The target is LolB, an outer-membrane lipoprotein from Gammaproteobacteria. The site is a stretch of β-strands with adjoining loops and a helix, presenting nonpolar side chains, charged groups and exposed backbone.

The target sequence is: MFRPCPSATRHLLVALACGLLAGCATTPRPGEPRLSPAGRRAAIEAVDTWEARGRIALKTAGASGQGSFTWLQTGDRTVLRVAGPFGAEAREIRWDPDRLTVLSGQGEVAVDYAGPDAAERFLEEQLGWSLPMADARRWLVGLAGLASPASETLDSTGLLASLTQDGWVVSFDEYRTEGRIALPRKLVLQSAVGRIRLVIDQWRF

The binder starts as this 74-residue minibinder: DEEKFKDKLYDLAKQADKLSKEEVRKKFKEIMEELEKENAKNGGGGSFNFFLYFNYYVFFQLAIKKFKKLRKKQ

Backbone model:
């Protein structure tokens, strides 16, 4: 059933695992310098279109849910697809600063909100709670939002490890480099209204 | 059970033009609270599933649009 491992073998395996992780993290392309924190921010802000795919879990007082998501960002326009685990039909939510629409799995438009802060107004009016959506899109890529003050904590490589902004505490973890840009693969968002956990399985950046 | 709550929402959508937005929202919430209580009674542990809520919400909004279209054809 179980093979006994000598102590030296266990130490070697641990050392090898640490070396592999460090090797993956420290092997940039030959001749390319590492991006500074400001360089990383500028590189992210220069990308017009990106996509994150993964799993979402949320928990609030009296409610919970888990499922999958695809987040596609193009400029200020967001397309979010969400699906639940038990036969729940996938829904597509689209928004920009001035409009939000919700589509059925068959592409029928169920909701169409217009005007400033449409996404935030939709969430508050229909669901009783909201997110700072302009800030949340930056949090997803490991940046502080621009709309309000943030308190930031960085890791030893200069990447965001946590921030407090807009009444949310956001943690960032398991960064992976996509091209030249390190992007988080695990986020936890916590506030008085609840907790959201994201696990990003795939970046297209 | 699922058909029961869909029928309640369909009937509400049929009447929605006779009600204020706030009355519609309140009645929708009451139906969802009934669903939540029925889920808890069936051993759901008392947690309400946001994705289930959202599926009923989308169904309801589409039903409202359908009845608006039917009225415009008259």
């Amino acid at each position: 059933m179980f093979r006994p491992c000598p102590s030296a073998t266990r130490h070697l395996l641990v050392a090898l695992a640490c070396g592999l992780l460090a090797g993956c993290a420290t092997t940039p392309r030959p001749g390319e310098p590492r991006l500074s924190p400001a360089g990383r921010r500028a590189a992210i802000e220069a990308v017009d279109t990106w996509e994150a795919r993964g799993r979402i879990a949320l928990k609030t007082a009296g409610a919970s849910g888990q499922g999958s998501f695809t987040w596609l960002q193009t400029g200020d326009r967001t397309v979010l697809r969400v699906a639940g685990p038990f036969g729940a039909e996938a829904r597509e939510i689209r928004w920009d600063p001035d409009r939000l629409t919700v589509l059925s799995g068959q592409g029928e438009v169920a909701v169409d909100y217009a005007g400033p802060d449409a996404a935030e107004r939709f969430l508050e009016e229909q669901l009783g709670w909201s997110l700072p959506m302009a800030d949340a899109r930056r949090w997803l890529v490991g940046l502080a939002g621009l709309a309000s003050p943030a308190s930031e904590t960085l890791d030893s490589t200069g990447l965001l490890a946590s921030l407090t902004q807009d009444g949310w505490v956001v943690s960032f973890d398991e960064y992976r480099t996509e091209g030249r840009i390190a992007l988080p693969r695990k986020l936890v968002l916590q506030s008085a209204v609840g907790r959201i956990r994201l696990v990003i399985d795939q970046w297209r950046f | 059970d699922e058909e029961k709550f869909k029928d309640k929402l369909y009937d509400l959508a049929k009447q929605a033009d006779k009600l204020s937005k706030e009355e519609v929202r309140k009645k929708f919430k009451e139906i969802m609270e009934e669903l939540e209580k029925e889920n808890a009674k069936n051993g759901g542990g008392g947690s309400f599933n946001f994705f289930l809520y959202f599926n009923y919400y989308v169904f309801f909004q589409l039903a409202i649009k359908k009845f608006k279209k039917l009225r415009k054809k008259q």

All structures and outcomes here are predictions from models, and none has been checked by experiment. Each mutant is compared with the baseline, the best design so far, and mutations always refer to the binder.

What does E36A/Q61H do to the starting design? Computed binding stays level. In binder helix 3, His61 rests against target Ala110 and Val111 just as glutamine does, while Ala36 in helix 2 gives up only a glancing contact with target Gly62.

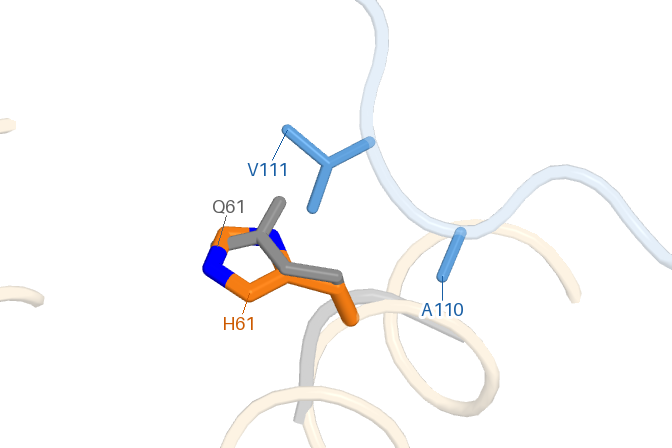
Q61H beside target Ala110 and Val111, with the old side chain gray, the new one orange and target residues blue. These views use one predicted model apiece and draw its polar contacts as dashes; only those that persist from model to model count as bonds in the text.

How does E36R/F51H fare? It is predicted to be damaging. Binder Phe51 lies over target Gly65, Gln66, Val82 and Gly84. Histidine hydrogen-bonds to the Gln66 backbone but leaves Gly65 and Val82. Position 36 remains peripheral, so lost nonpolar coverage is the likelier cause, though it is not isolated.

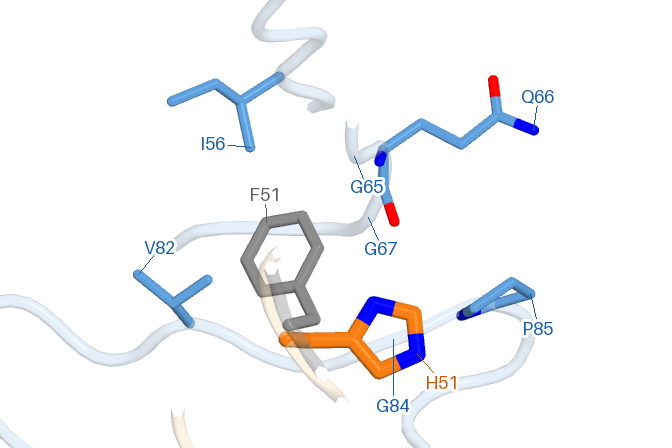
F51H with target Gly65, Gln66, Val82, Gly84 and Pro85.

What follows from F50L/V58D? Computed binding falls sharply, and the mutant cannot be placed reliably on the target. In the baseline, binder Phe50 meets target Leu58, and binder Val58 meets target Arg91 and Ser104. Removing the ring, burying a charge, or both could be responsible.

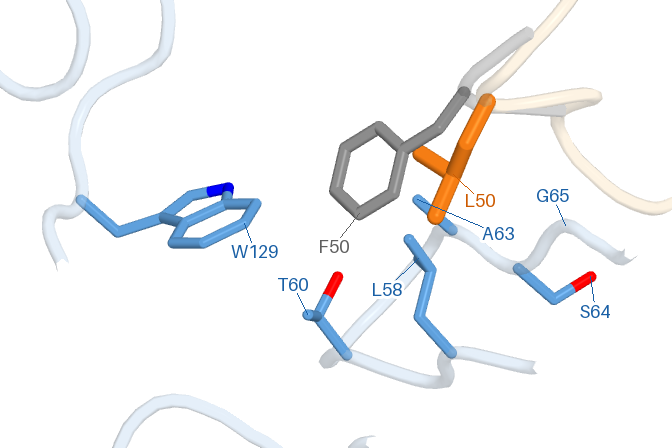
F50L, overlaid on the baseline's pose, with target Leu58, Ala63 and Ser64.

What about F48Q/L62W? The pair is predicted to be tolerated. Binder loop position 48 trades a hydrogen bond to target Ser64 for one to Gln66. Binder Trp62 leaves target Ala110 for Ser104 and Gln106 and hydrogen-bonds to Glu108, while binder Lys65 loses its bond to target Val109. Gains and losses may cancel.

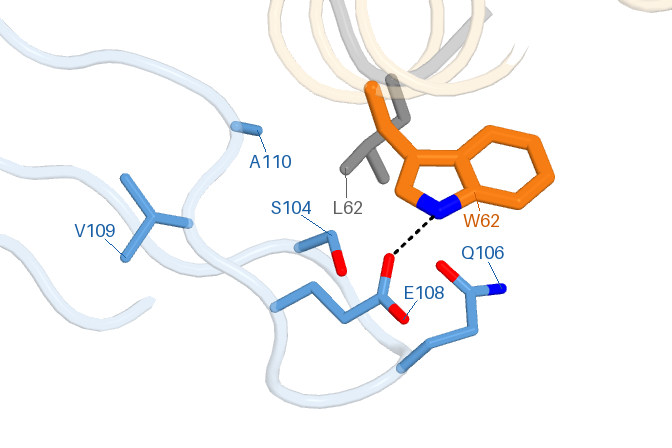
L62W among target Ser104, Gln106, Glu108 and Ala110.

Does N49D make a difference? Computed binding is essentially unchanged. Either residue in this binder loop only grazes target Ser64 and Gly65, and a new hydrogen bond from binder Asn55 to target Glu89 brings no evident benefit.

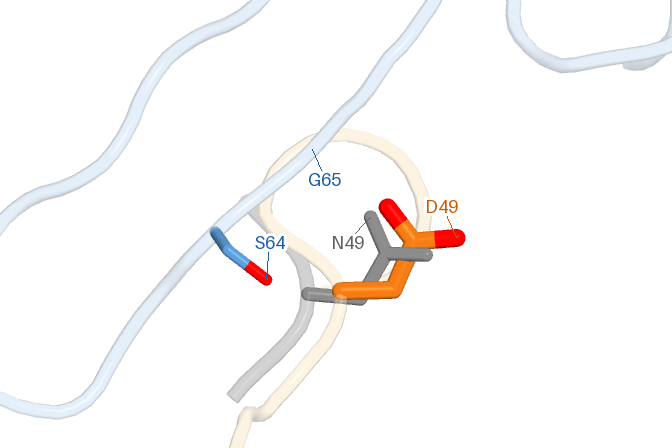
N49D near target Ser64 and Gly65.

How does E38D/F54L compare? Computed binding goes up, and this mutant becomes the baseline. Binder position 38 has no lasting target contact either way. Binder Phe54 reaches target Arg91, Ile93, Val102 and Phe122, whereas leucine keeps only Arg91. However, binder Phe51, Asn55 and Val58 gain contacts with target Ile56, Arg91 and Ala110, respectively. A smaller side chain may let the helix settle better, although neither mutation is tested alone.

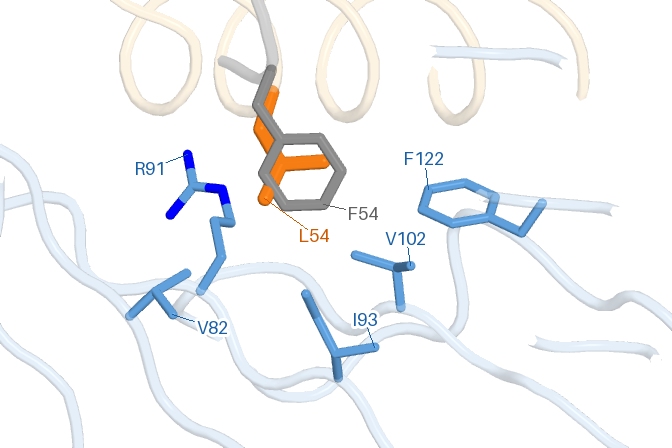
F54L with target Arg91, Ile93, Val102 and Phe122.

What happens with V58S/Q61L? It is predicted to be severely damaging. Binder Val58 sits against target Arg91, Ser104 and Ala110, but serine scarcely reaches the surface. Binder Leu61 retains target Ala110 and Val111. Both mutants with a polar residue at binder position 58 fare very poorly, suggesting a need for nonpolar bulk, though each carries another mutation.

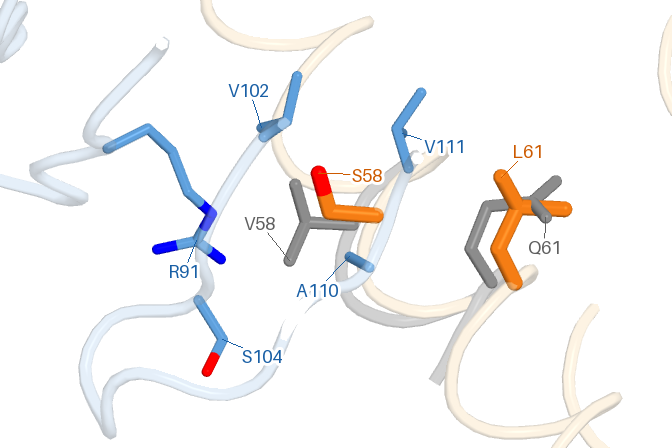
V58S/Q61L with target Arg91, Ser104, Ala110 and Val111.

Where does N49A/Y53V lead? Computed binding goes down. Binder Tyr53 leans on target Gln126 and hydrogen-bonds to it; the shorter valine does neither. Since binder position 49 is marginal before and after, losing tyrosine is the more plausible explanation.

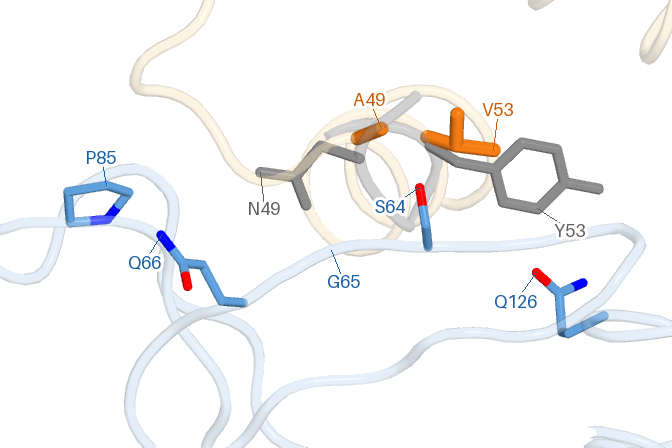
N49A/Y53V with target Ser64, Gly65 and Gln126.

And K29D/N49Q? The prediction is that it is damaging. Binder Gln49 keeps asparagine's faint contacts. In helix 2, Asp29 loses lysine's slight contact with target Glu125, and binder Arg25 loses its salt bridge to that glutamate. Repulsion between the acids may contribute, though binder Phe51 and Val58 also lose contacts.

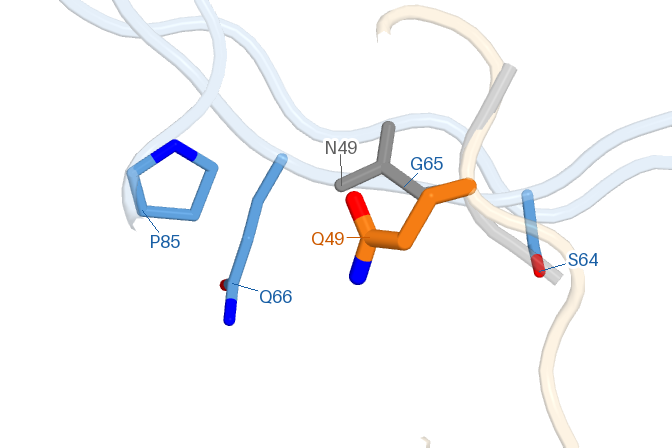
N49Q near target Ser64, Gly65, Gln66 and Pro85.

What is the effect of K65R? Computed binding holds steady. Like lysine, binder Arg65 hydrogen-bonds to the backbone of target Val109, and it exchanges packing against target Ala110 for a bond to its backbone. Either long donor seems to serve.

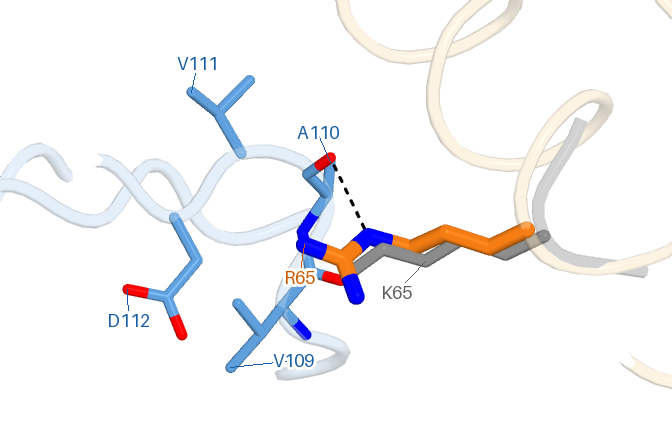
K65R beside target Val109 and Ala110.

How does the design respond to Y57H? Its computed binding drops. Binder His57 keeps the contact with target Val111 and the hydrogen bond to Gln126, but no longer lies against that glutamine. Binder Tyr53 also loses its bond to target Gln126. A smaller, more polar ring may cover this patch less well.

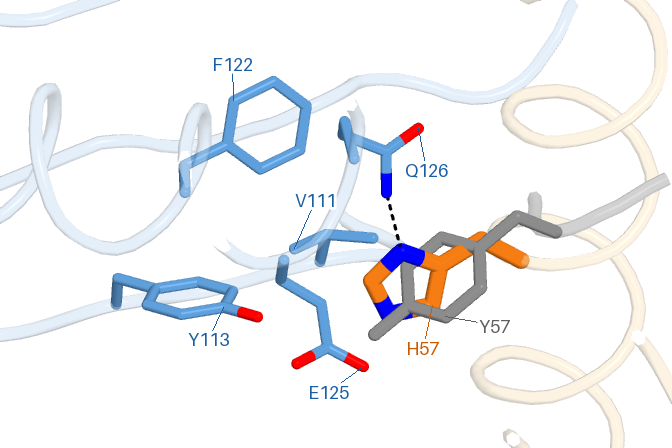
Y57H with target Val111, Phe122 and Gln126.

What does F48M do? It is predicted to be tolerated, without a gain. Binder position 48 hydrogen-bonds to target Ser64 through its backbone in both cases, which may explain why the side chain matters little.

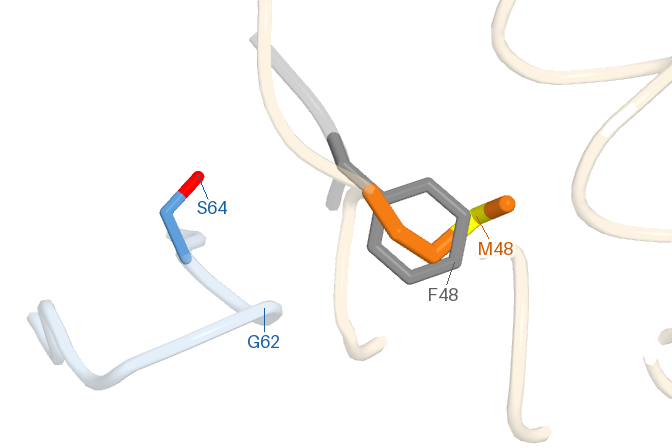
F48M near target Gly62 and Ser64.

What comes of Y57L? The mutation is predicted to be advantageous and joins the baseline. Binder Leu57 forfeits the hydrogen bond to target Gln126, yet nestles against Val111, Gln126 and now Phe122. Binder Leu54 also reaches target Ile93. Together with Y57H, this suggests that nonpolar fit matters more here than the hydrogen bond.

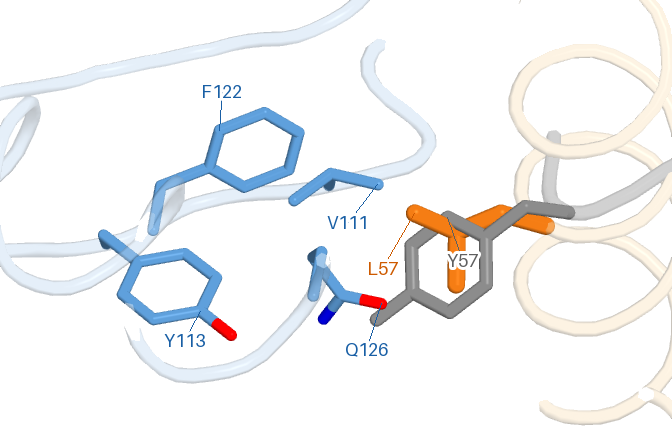
Y57L with target Val111, Phe122 and Gln126.

How does F48M/Q61H perform on this baseline? Computed binding rises, and both mutations are carried forward. Binder His61 touches target Val111 as well as Ala110, whereas glutamine now reaches only Ala110. Binder Met48 keeps a backbone bond to target Ser64, and binder Ser47 gains a hydrogen bond to the same residue. Each mutation appears in an earlier neutral mutant, so the benefit may depend on their pairing or on the changed background.

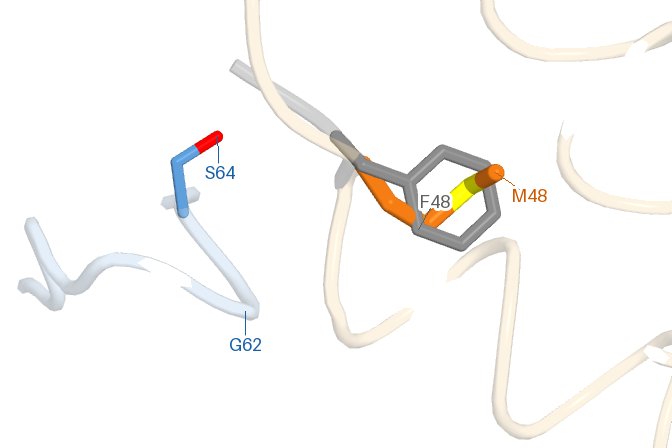
F48M with target Gly62 and Ser64.

What results from S47I/N55G? Computed binding declines. Binder Ile47 replaces the hydrogen bond to target Ser64 with packing against Ala63 and Ser64. Binder Gly55 loses asparagine's bond to target Arg91 and most of its contact with Glu89, and binder Tyr53 loses its bond to target Gln126. These polar losses may add up.

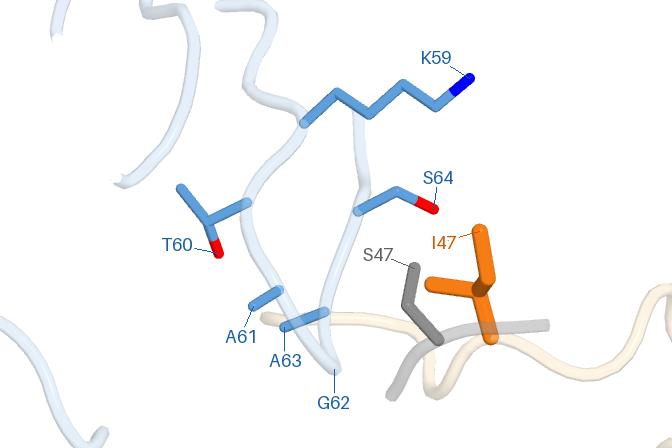
S47I beside target Ala63 and Ser64.

Does E36A/N49D shift anything? The pair is predicted to be neutral. Binder position 36 makes no stable target contact, and position 49 only skims target Ser64 and Gly65, so there seems to be little to gain or lose.

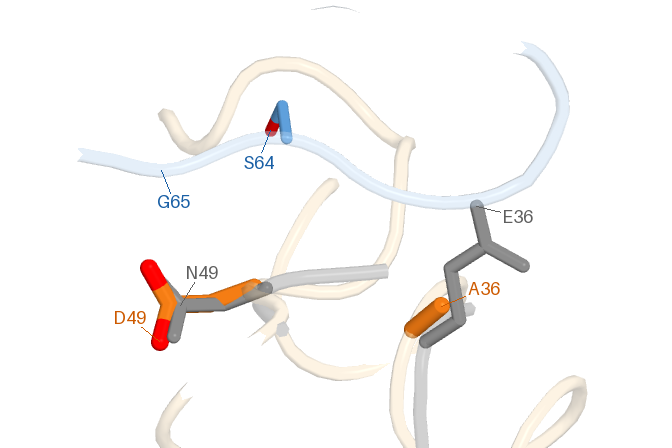
E36A/N49D with target Ser64 and Gly65.

How about S47I/L52I? Computed binding remains about the same. Binder Ile47 again swaps its hydrogen bond for contact with target Ala63 and Ser64, while binder position 52 stays off the interface. Losing that bond therefore seems insufficient to explain the S47I/N55G result.

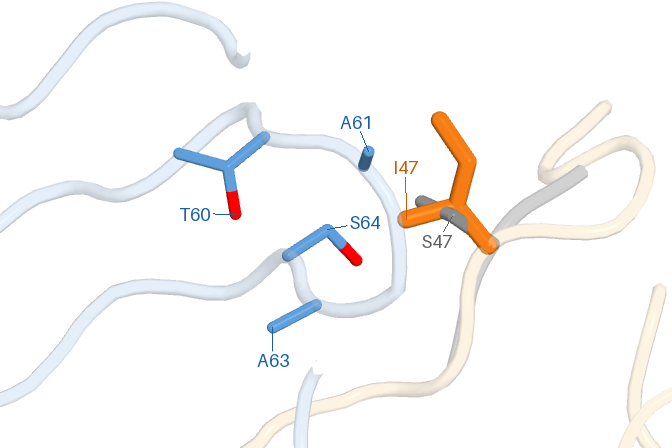
S47I with target Thr60, Ala61, Ala63 and Ser64.

What does N55G do by itself? It is predicted to be tolerated, although binder Gly55 leaves target Glu89 and loses the hydrogen bond to Arg91. The interface apparently absorbs the change at binder position 47 or 55, but not both together.

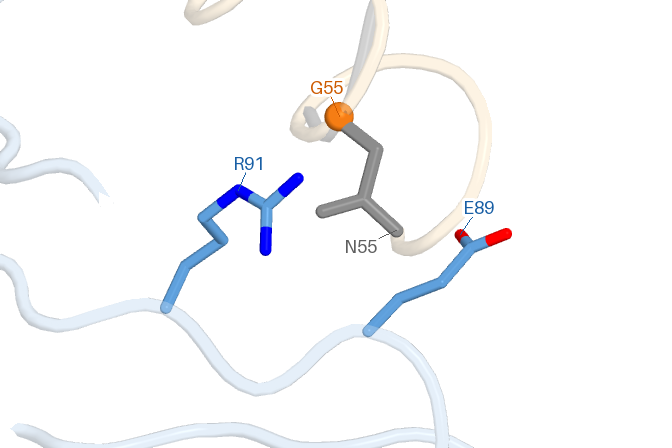
N55G beside target Glu89 and Arg91.

The best design carries E38D/F48M/F54L/Y57L/Q61H. Its computed binding is far above that of the start, and its interface is predicted with confidence.

Its sequence is: DEEKFKDKLYDLAKQADKLSKEEVRKKFKEIMEELEKDNAKNGGGGSMNFFLYLNYLVFFHLAIKKFKKLRKKQ

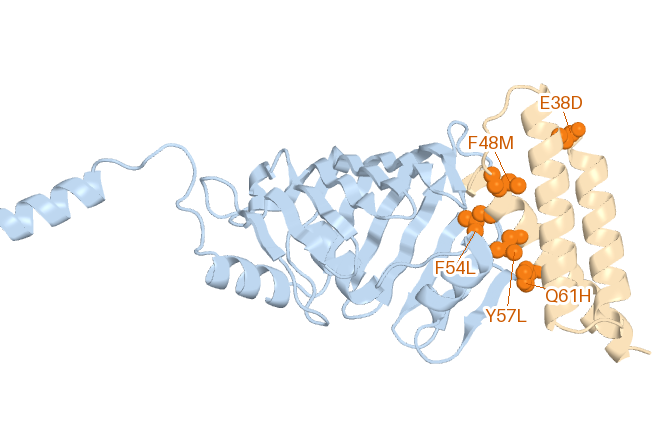
The final complex, with the target pale blue, the binder pale orange and side chains that differ from the start as orange spheres.

The predictions favor a binder whose third helix presents a largely nonpolar face. Aromatic Phe50 covers target Leu58, Ala63 and Leu127, and binder Phe51 covers the glycine-rich surface around target Val82. Binder Val58 supplies compact nonpolar bulk between target Arg91 and Ala110. The evidence for these three comes from paired mutations. Leucine is preferred to tyrosine or histidine at binder position 57, while Leu54, Met48 and His61 belong to favorable pairs.

Around that face, the models favor polar anchors. The backbone at binder positions 48 and 50 pairs with target Ser64, binder Tyr53 bonds to target Gln126, and a long basic residue at binder position 65 reaches the backbone of target Val109. Basic residues at binder positions 25 and 29 suit the neighborhood of target Glu125. The predictions argue against polar replacements at binder positions 51 and 58, histidine at 57, a short side chain at 53, an acid facing target Glu125, and removing the hydrogen bonds of binder Ser47 and Asn55 together.